Target, the GntR-family DNA-binding transcriptional regulator YhcF from Staphylococcaceae (possibly one domain of it): MSNLLNEKMPIYEQIRNWLADQIIDETLTEDDKIPSTNEIVTYFKVNHITVSKGVTELVDEGVLYKKRGVGMFVAEGAREKLLASRRQGFVENYLKPMLEEAKKLDLSESDIQKMIDKNGSESE

Starting nanobody: QVQLVESGGGSVQAGGSLRLSCAASGYDGSFFAMGWFRQAPGKEREGVAALDILKGTTYYADSVKGRFTVSLDNAKNTVYLQMNSLKPEDTALYYCAAVIVPISRPLAAQVYLYWGQGTQVTVSA

Computed backbone of the complex, before any changes:
Amino acid sequence: MSNLLNEKMPIYEQIRNWLADQIIDETLTEDDKIPSTNEIVTYFKVNHITVSKGVTELVDEGVLYKKRGVGMFVAEGAREKLLASRRQGFVENYLKPMLEEAKKLDLSESDIQKMIDKNGSESE
Amino acid sequence: QVQLVESGGGSVQAGGSLRLSCAASGYDGSFFAMGWFRQAPGKEREGVAALDILKGTTYYADSVKGRFTVSLDNAKNTVYLQMNSLKPEDTALYYCAAVIVPISRPLAAQVYLYWGQGTQVTVSA
């Protein structure tokens, strides 16, 4: 398994997210051809079924489209669709877990706001 | 099998110029990106310049911006590094690298799959 993947998440989901992140950050844009299944297999050193599962999820969501005999490509509106989906999951996947941990650490809302102000500036 | 062969290294006085070439063979498809990395004795390998072949976008380390230019000859599957206004601190073994998938950090060595053997650049004061 490649050093670029971790064991905390299913590998097919990491492949899916890797492709999605490249669309979100505009490394891949509308009508760009994505790498073939074989190229992704070669890069990550993972099996074809795992790669195919991750790619197929993006096709099923309308993030990618297939041209028969040619390959797969970034769909029109893919970035916007991915952003909308990620924003909808933001509360459940990031905000609630953060607030639960903050409660365990006896951090108030005021403490959290100060941390946001400080780290928001440093992240830039 | 994929092979990357660097050429064009050599010795030059400070202020001089060199042009490095990297010829790629043994891959039937197109690389997504090709980049130049360098390593001086006792130092870590660092990204110098890279080209996203799909978009034509170039990337440069701050230390070489304005002095180095990366370019591609699609017909020859060859990437070039034009190095102008060379300084003694540019002395290093220069490596060509390539990758077959999209990458978000083109100057990060760990994302590249294929590597050449390197060509030496020596800049004397």

The site comprises target Trp18, Gln22, Asp25, Glu39, Thr42 and Tyr43 in helices, and Leu4, Glu26 to Thr29 and Asp32 to Pro35 in loops. Numbering is sequential along each chain, rather than by an antibody scheme. Each candidate carries edits to the parent, the best nanobody so far.

Every structure and every effect on binding here is a computational call on a modelled interface, not a measurement.

## Candidate 1

Tyr27Arg changes a CDR1 residue that hydrogen-bonds to target Glu39. Checked in silico, it looks like a wash, and the parent stays. Arg27 forms a salt bridge with the same glutamate, so one suitable polar partner probably just substitutes for another.

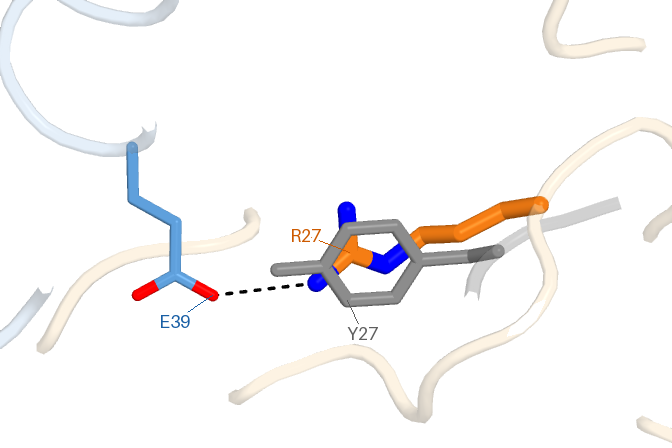
Tyr27Arg beside target Glu39, with the old side chain in gray, the new one in orange and the target in blue. The close-ups each come from a single predicted structure, whose polar contacts are dashed; the text follows the consensus of the predictions, so the two can differ.

## Candidate 2

Pro102Thr and Ile103Leu alter neighbors in CDR3. The proline rests against target Trp18, Leu28 and Pro35, and both residues hydrogen-bond through the backbone to target Gln22.

The pair appears to impair predicted binding and is dropped. The candidate has no reliable modelled placement, so its contacts cannot be read. Losing proline's rigid, nonpolar ring could unsettle the loop, but either edit may be responsible.

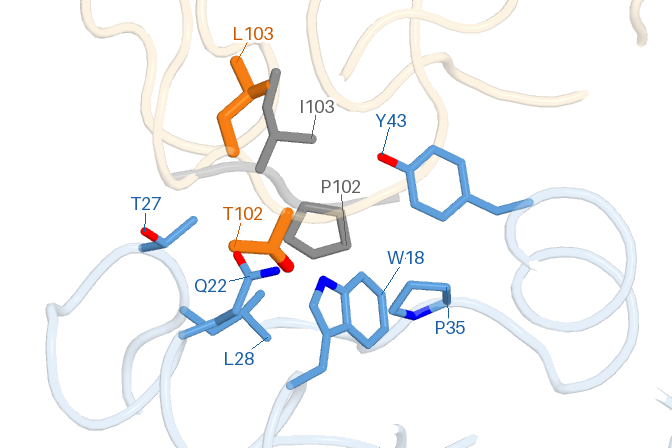
Pro102Thr and Ile103Leu laid onto the parent's pose, with target Trp18, Gln22, Thr27, Leu28, Pro35 and Tyr43.

## Candidate 3

Leu54Gln replaces a CDR2 leucine lying against target Asp32. Incorporating it is predicted to boost affinity greatly, and this candidate becomes the parent.

Gln54 only grazes target Asp32 and Lys33, while binder Lys55 gains a hydrogen bond to the backbone of target Thr27. A neutral amide likely suits this charged patch better than a hydrocarbon, though the contacts seem modest for so large a gain.

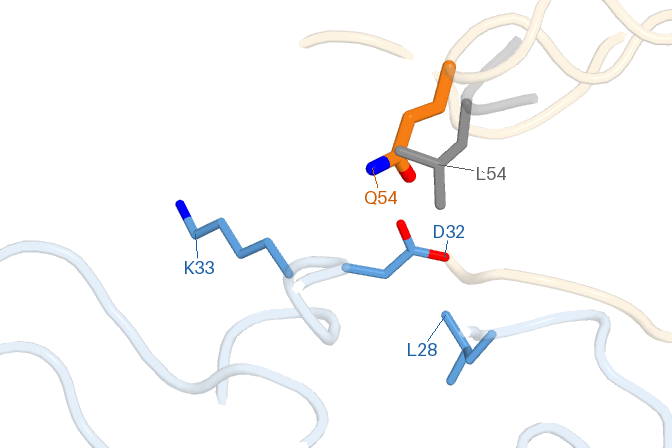
Leu54Gln near target Leu28, Asp32 and Lys33.

## Candidate 4

Tyr27Phe removes the hydroxyl from the CDR1 partner of target Glu39. Ile103Phe puts a ring on the CDR3 residue whose backbone bonds to target Gln22. The computed annotation for the pair is strongly affinity-reducing, so neither is kept.

Phe27 has no lasting contact, while Phe103 retains the backbone bond. Binder Pro102 gains contact with target Trp18, but binder Val101 loses target Glu39 and binder Ser104 loses its hydrogen bond to target Thr27. Both the missing hydroxyl and a shifted CDR3 could contribute.

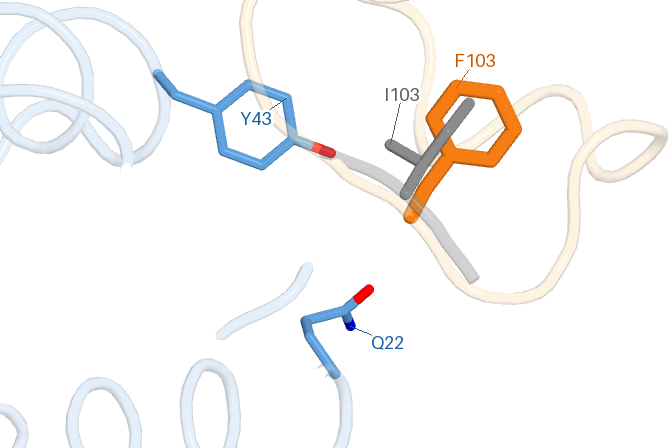
Ile103Phe with target Gln22 and Tyr43.

## Candidate 5

Ile103Leu now comes alone, at the residue whose backbone bonds to target Gln22. In silico it looks like a major downgrade, and the parent stands.

Leu103 merely brushes target Gln22, Thr27 and Tyr43. Binder Pro102 also loses its backbone bond to target Gln22, and binder Val101 its contact with target Glu39. Isoleucine branches closer to the backbone than leucine does, and that shape may help hold the loop in position.

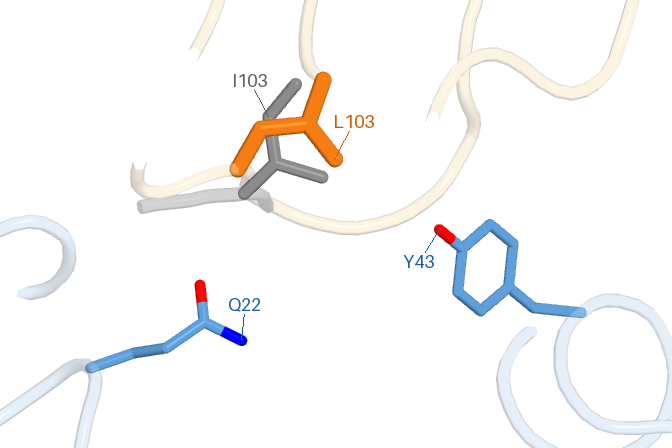
Ile103Leu with target Gln22 and Tyr43.

## Candidate 6

Lys55Gly removes a CDR2 side chain. The lysine forms a salt bridge with target Asp32 and hydrogen-bonds to target Thr29 and the backbone of target Thr27.

The edit appears to impair modelled binding severely and is discarded. No dependable bound arrangement emerges. Glycine has neither the reach nor the charge for these interactions, which suggests that the lysine anchors CDR2.

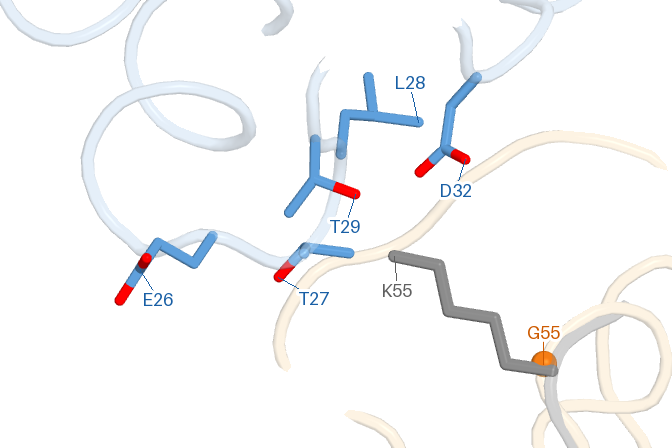
Lys55Gly laid onto the parent's pose, with target Glu26, Thr27, Leu28, Thr29 and Asp32.

## Candidate 7

Tyr27Phe is paired with Lys55Ala, changing the binder's partners for target Glu39 and for target Thr27, Thr29 and Asp32. Incorporating both is expected to reduce affinity sharply, and the parent is retained.

The placement is again uncertain. Alanine is less flexible than glycine but equally unable to form a salt bridge. Losing the lysine could explain the result, although Tyr27Phe may add to it.

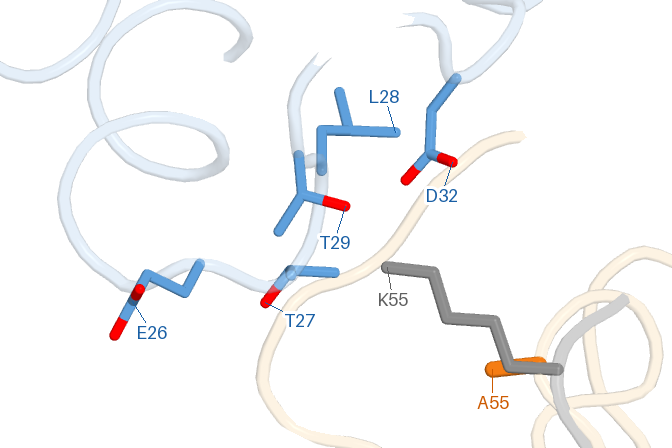
Lys55Ala laid onto the parent's pose, with target Glu26, Thr27, Leu28, Thr29 and Asp32.

## Candidate 8

Val111Tyr enlarges a CDR3 residue that makes a backbone hydrogen bond to target Tyr43. Its predicted annotation is affinity-enhancing, and it joins the parent.

Tyr111 keeps that bond and also lies against target Leu4. The ring probably helps by reaching a nonpolar surface that valine is too short to cover.

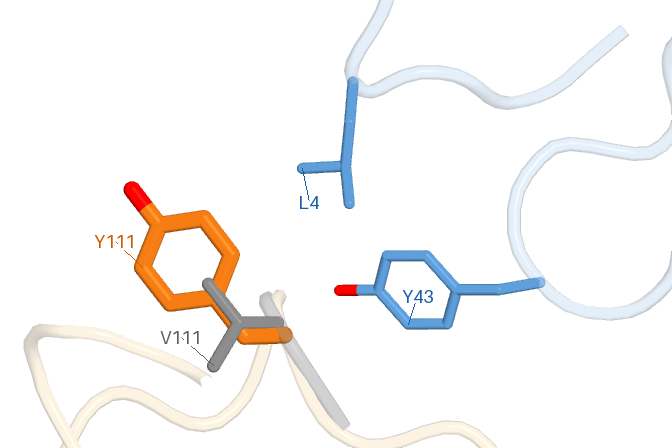
Val111Tyr with target Leu4 and Tyr43.

## Candidate 9

Tyr27Trp changes the CDR1 partner of target Glu39, and Tyr111His changes the CDR3 residue touching target Leu4 and Tyr43. Checked in silico, the pair looks like a steep downgrade and is set aside.

Trp27 only skims the glutamate. His111 keeps the backbone bond to target Tyr43 but loses target Leu4, perhaps because its ring is smaller and more polar. Binder Lys55 also loses its bond to target Thr29. The cost cannot be divided between the edits.

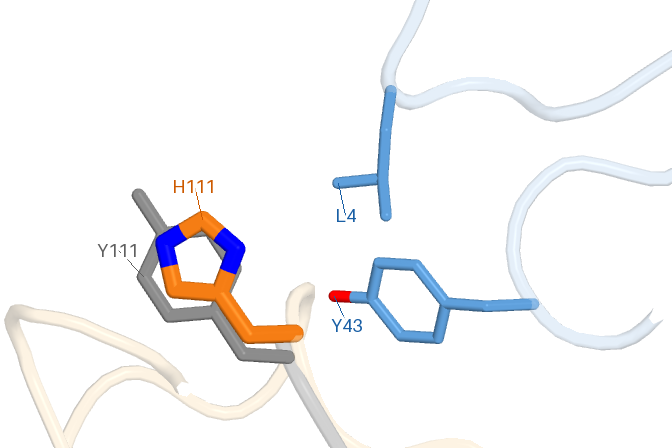
Tyr111His with target Leu4 and Tyr43.

## Candidate 10

Tyr27Pro replaces the hydrogen-bond donor to target Glu39, while Tyr114Phe alters a CDR3 residue in faint contact with target Thr42. Together they appear to impair computed binding, so the parent is unchanged.

Neither new residue holds a contact with the target. Proline cannot donate a hydrogen bond and may reshape CDR1, but the hydroxyl lost from binder position 114 could matter too.

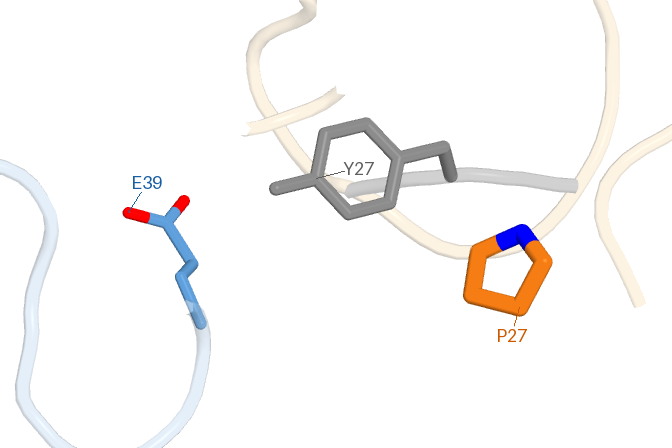
Tyr27Pro with target Glu39.

## Candidate 11

Ser30Tyr in CDR1 and Thr57Arg in CDR2 replace small residues with no persistent target contact. Incorporating them is predicted to boost affinity, and both are carried forward.

Tyr30 still has no stable partner, whereas Arg57 hydrogen-bonds to the backbone of target Glu26. Binder Gln54 and Lys55 settle against target Asp32, and Gln54 bonds to the backbone of target Lys33, though Lys55 gives up its bond to target Thr27. A long, positive arginine plausibly suits this acidic region, but neither edit is tested alone.

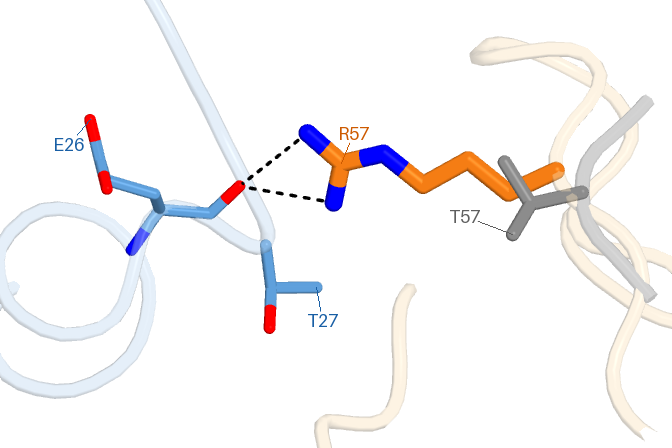
Thr57Arg with target Glu26 and Thr27.

## Candidate 12

Asp28Thr removes a negative charge from a CDR1 position that does not regularly touch the target. The computed annotation is affinity-neutral, and the edit is not adopted.

Thr28 likewise stays clear of the target, which probably explains the indifference. Binder Phe32 gains contact with target Lys33, without evident benefit.

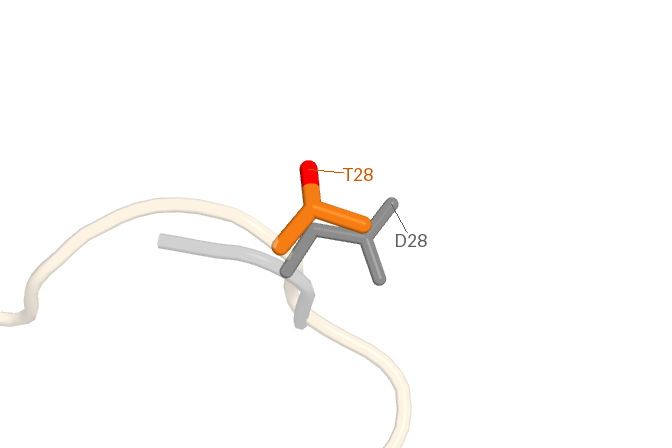
Asp28Thr, with no target residue close enough to be drawn.

## Candidate 13

Gln54Asp changes the CDR2 residue that rests on target Asp32 and bonds to the backbone of target Lys33. Gln110Ile changes a CDR3 residue with no lasting contact. In silico the combination looks like a downgrade, and it is dropped.

Ile110 reaches target Leu4, but Asp54 sets a negative charge beside target Asp32. Binder Lys55 stops resting against that aspartate and regains its bond to target Thr27. Binder Arg57 loses target Glu26, and binder Pro102 loses side-chain contact with target Gln22. Repulsion is the likeliest cause, though the edits are not separated.

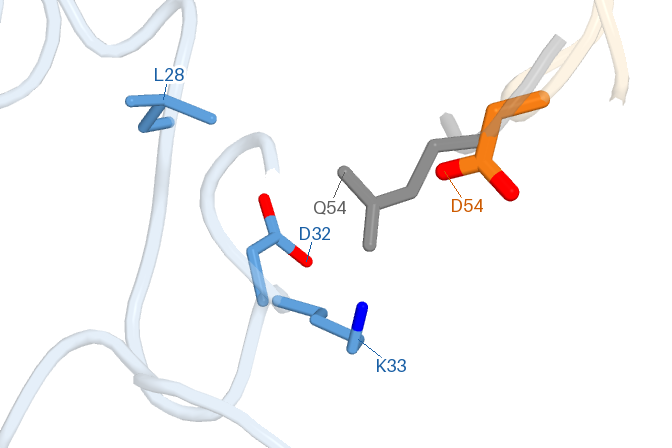
Gln54Asp with target Leu28, Asp32 and Lys33.

## Candidate 14

Tyr27His and Tyr111Phe replace the tyrosine bonded to target Glu39 and the one touching target Leu4 and Tyr43. They appear to have little effect on predicted binding, and the parent stays.

His27 lies against the glutamate and hydrogen-bonds to it, while Phe111 preserves both of its predecessor's interactions. This suggests that the ring matters more than the hydroxyl at binder position 111.

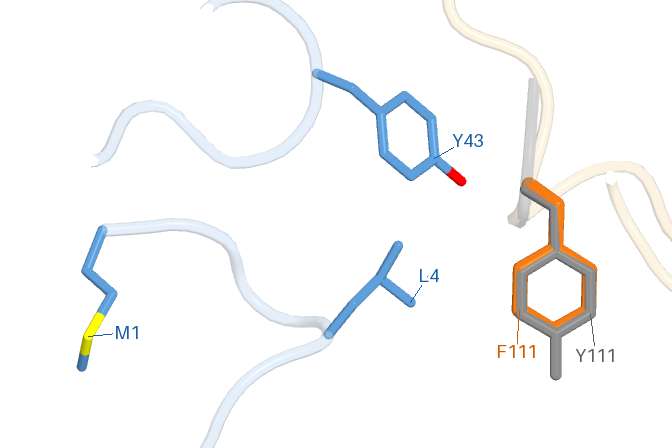
Tyr111Phe with target Met1, Leu4 and Tyr43.

## Candidate 15

Val99Asn and Tyr112Trp both fall in CDR3, where the valine sits against target Tyr43 and the tyrosine grazes target Met1. Incorporating the pair is expected to boost affinity, and the candidate becomes the parent.

Asn99 touches target Tyr43 only lightly, and Trp112 has no consistent contact. Binder Pro102 and Ile103 lose their backbone bonds to target Gln22, and the proline stops lying against it. The contacts do not explain the gain, and neither edit can be credited individually.

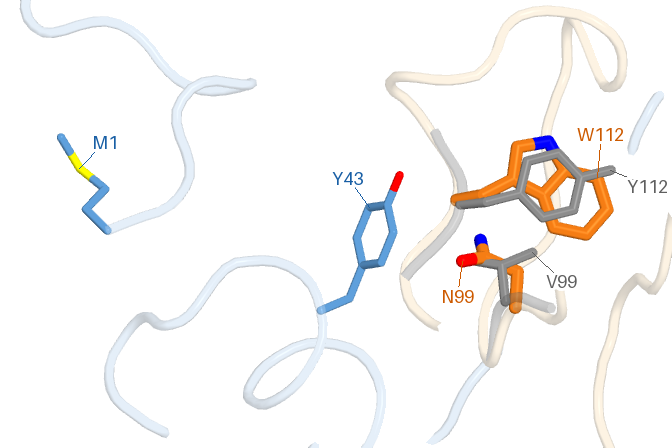
Val99Asn and Tyr112Trp with target Met1 and Tyr43.

## Candidate 16

Tyr27Lys changes the partner of target Glu39, and Asn99Thr changes the residue brushing target Tyr43. The predicted annotation is affinity-reducing, so neither is kept.

Lys27 forms a salt bridge with the glutamate, Thr99 remains in light contact with target Tyr43, and binder Pro102 again rests against target Gln22. These contacts do not account for the loss, which could stem from either edit.

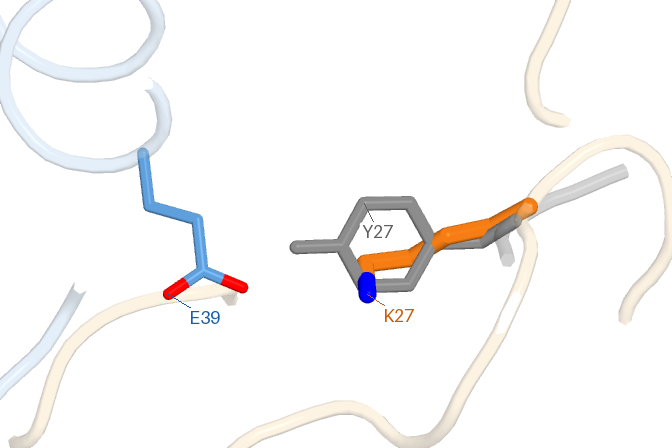
Tyr27Lys with target Glu39.

## Final design

The best design overall is candidate 15: QVQLVESGGGSVQAGGSLRLSCAASGYDGYFFAMGWFRQAPGKEREGVAALDIQKGRTYYADSVKGRFTVSLDNAKNTVYLQMNSLKPEDTALYYCAANIVPISRPLAAQYWLYWGQGTQVTVSA

It carries Ser30Tyr, Leu54Gln, Thr57Arg, Val99Asn, Val111Tyr and Tyr112Trp. It is predicted to bind far better than the starting nanobody, with a confidently modelled interface.

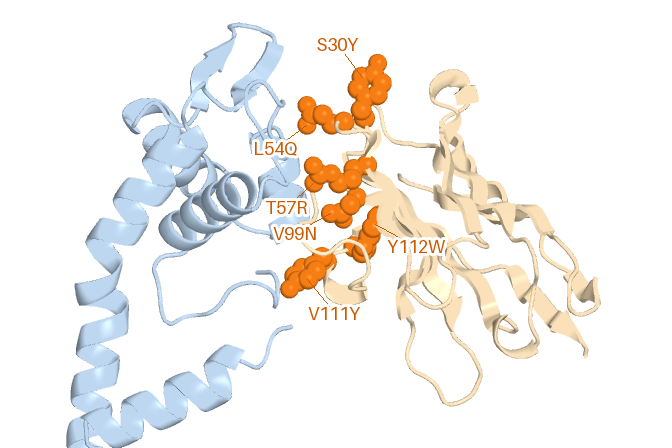
The final complex, with the target in pale blue, the binder in pale orange and side chains that differ from the start as orange spheres.

## What the target wants

In CDR2, the predictions favor Lys55 against target Thr29 and Asp32, with neutral, polar Gln54 beside it. They argue against shortening the lysine and probably against an acid at binder position 54. Arg57 helps in company with Tyr30, although its bond to target Glu26 is not among the final contacts.

In CDR3, they favor nonpolar side chains: Ile100 against target Glu39 and Thr42, Val101 against target Trp18, Pro35 and Tyr43, Pro102 against target Leu28 and Pro35, and Leu113 against target Tyr43. Binder Ser104 adds hydrogen bonds to target Asp25 and Thr27. Isoleucine is preferred at binder position 103, where even leucine is costly. Position 111 is best served by tyrosine or phenylalanine covering target Leu4, and the Asn99 and Trp112 pair is favored for unclear reasons.

In CDR1, Phe32 lies along target Lys33 to Pro35. The predictions favor a hydrogen-bond donor to target Glu39 at binder position 27, with tyrosine, arginine and histidine appearing comparable. Phenylalanine, tryptophan, proline and lysine there occur only in losing pairs, so they warrant caution, and a salt bridge is no assurance of a predicted gain.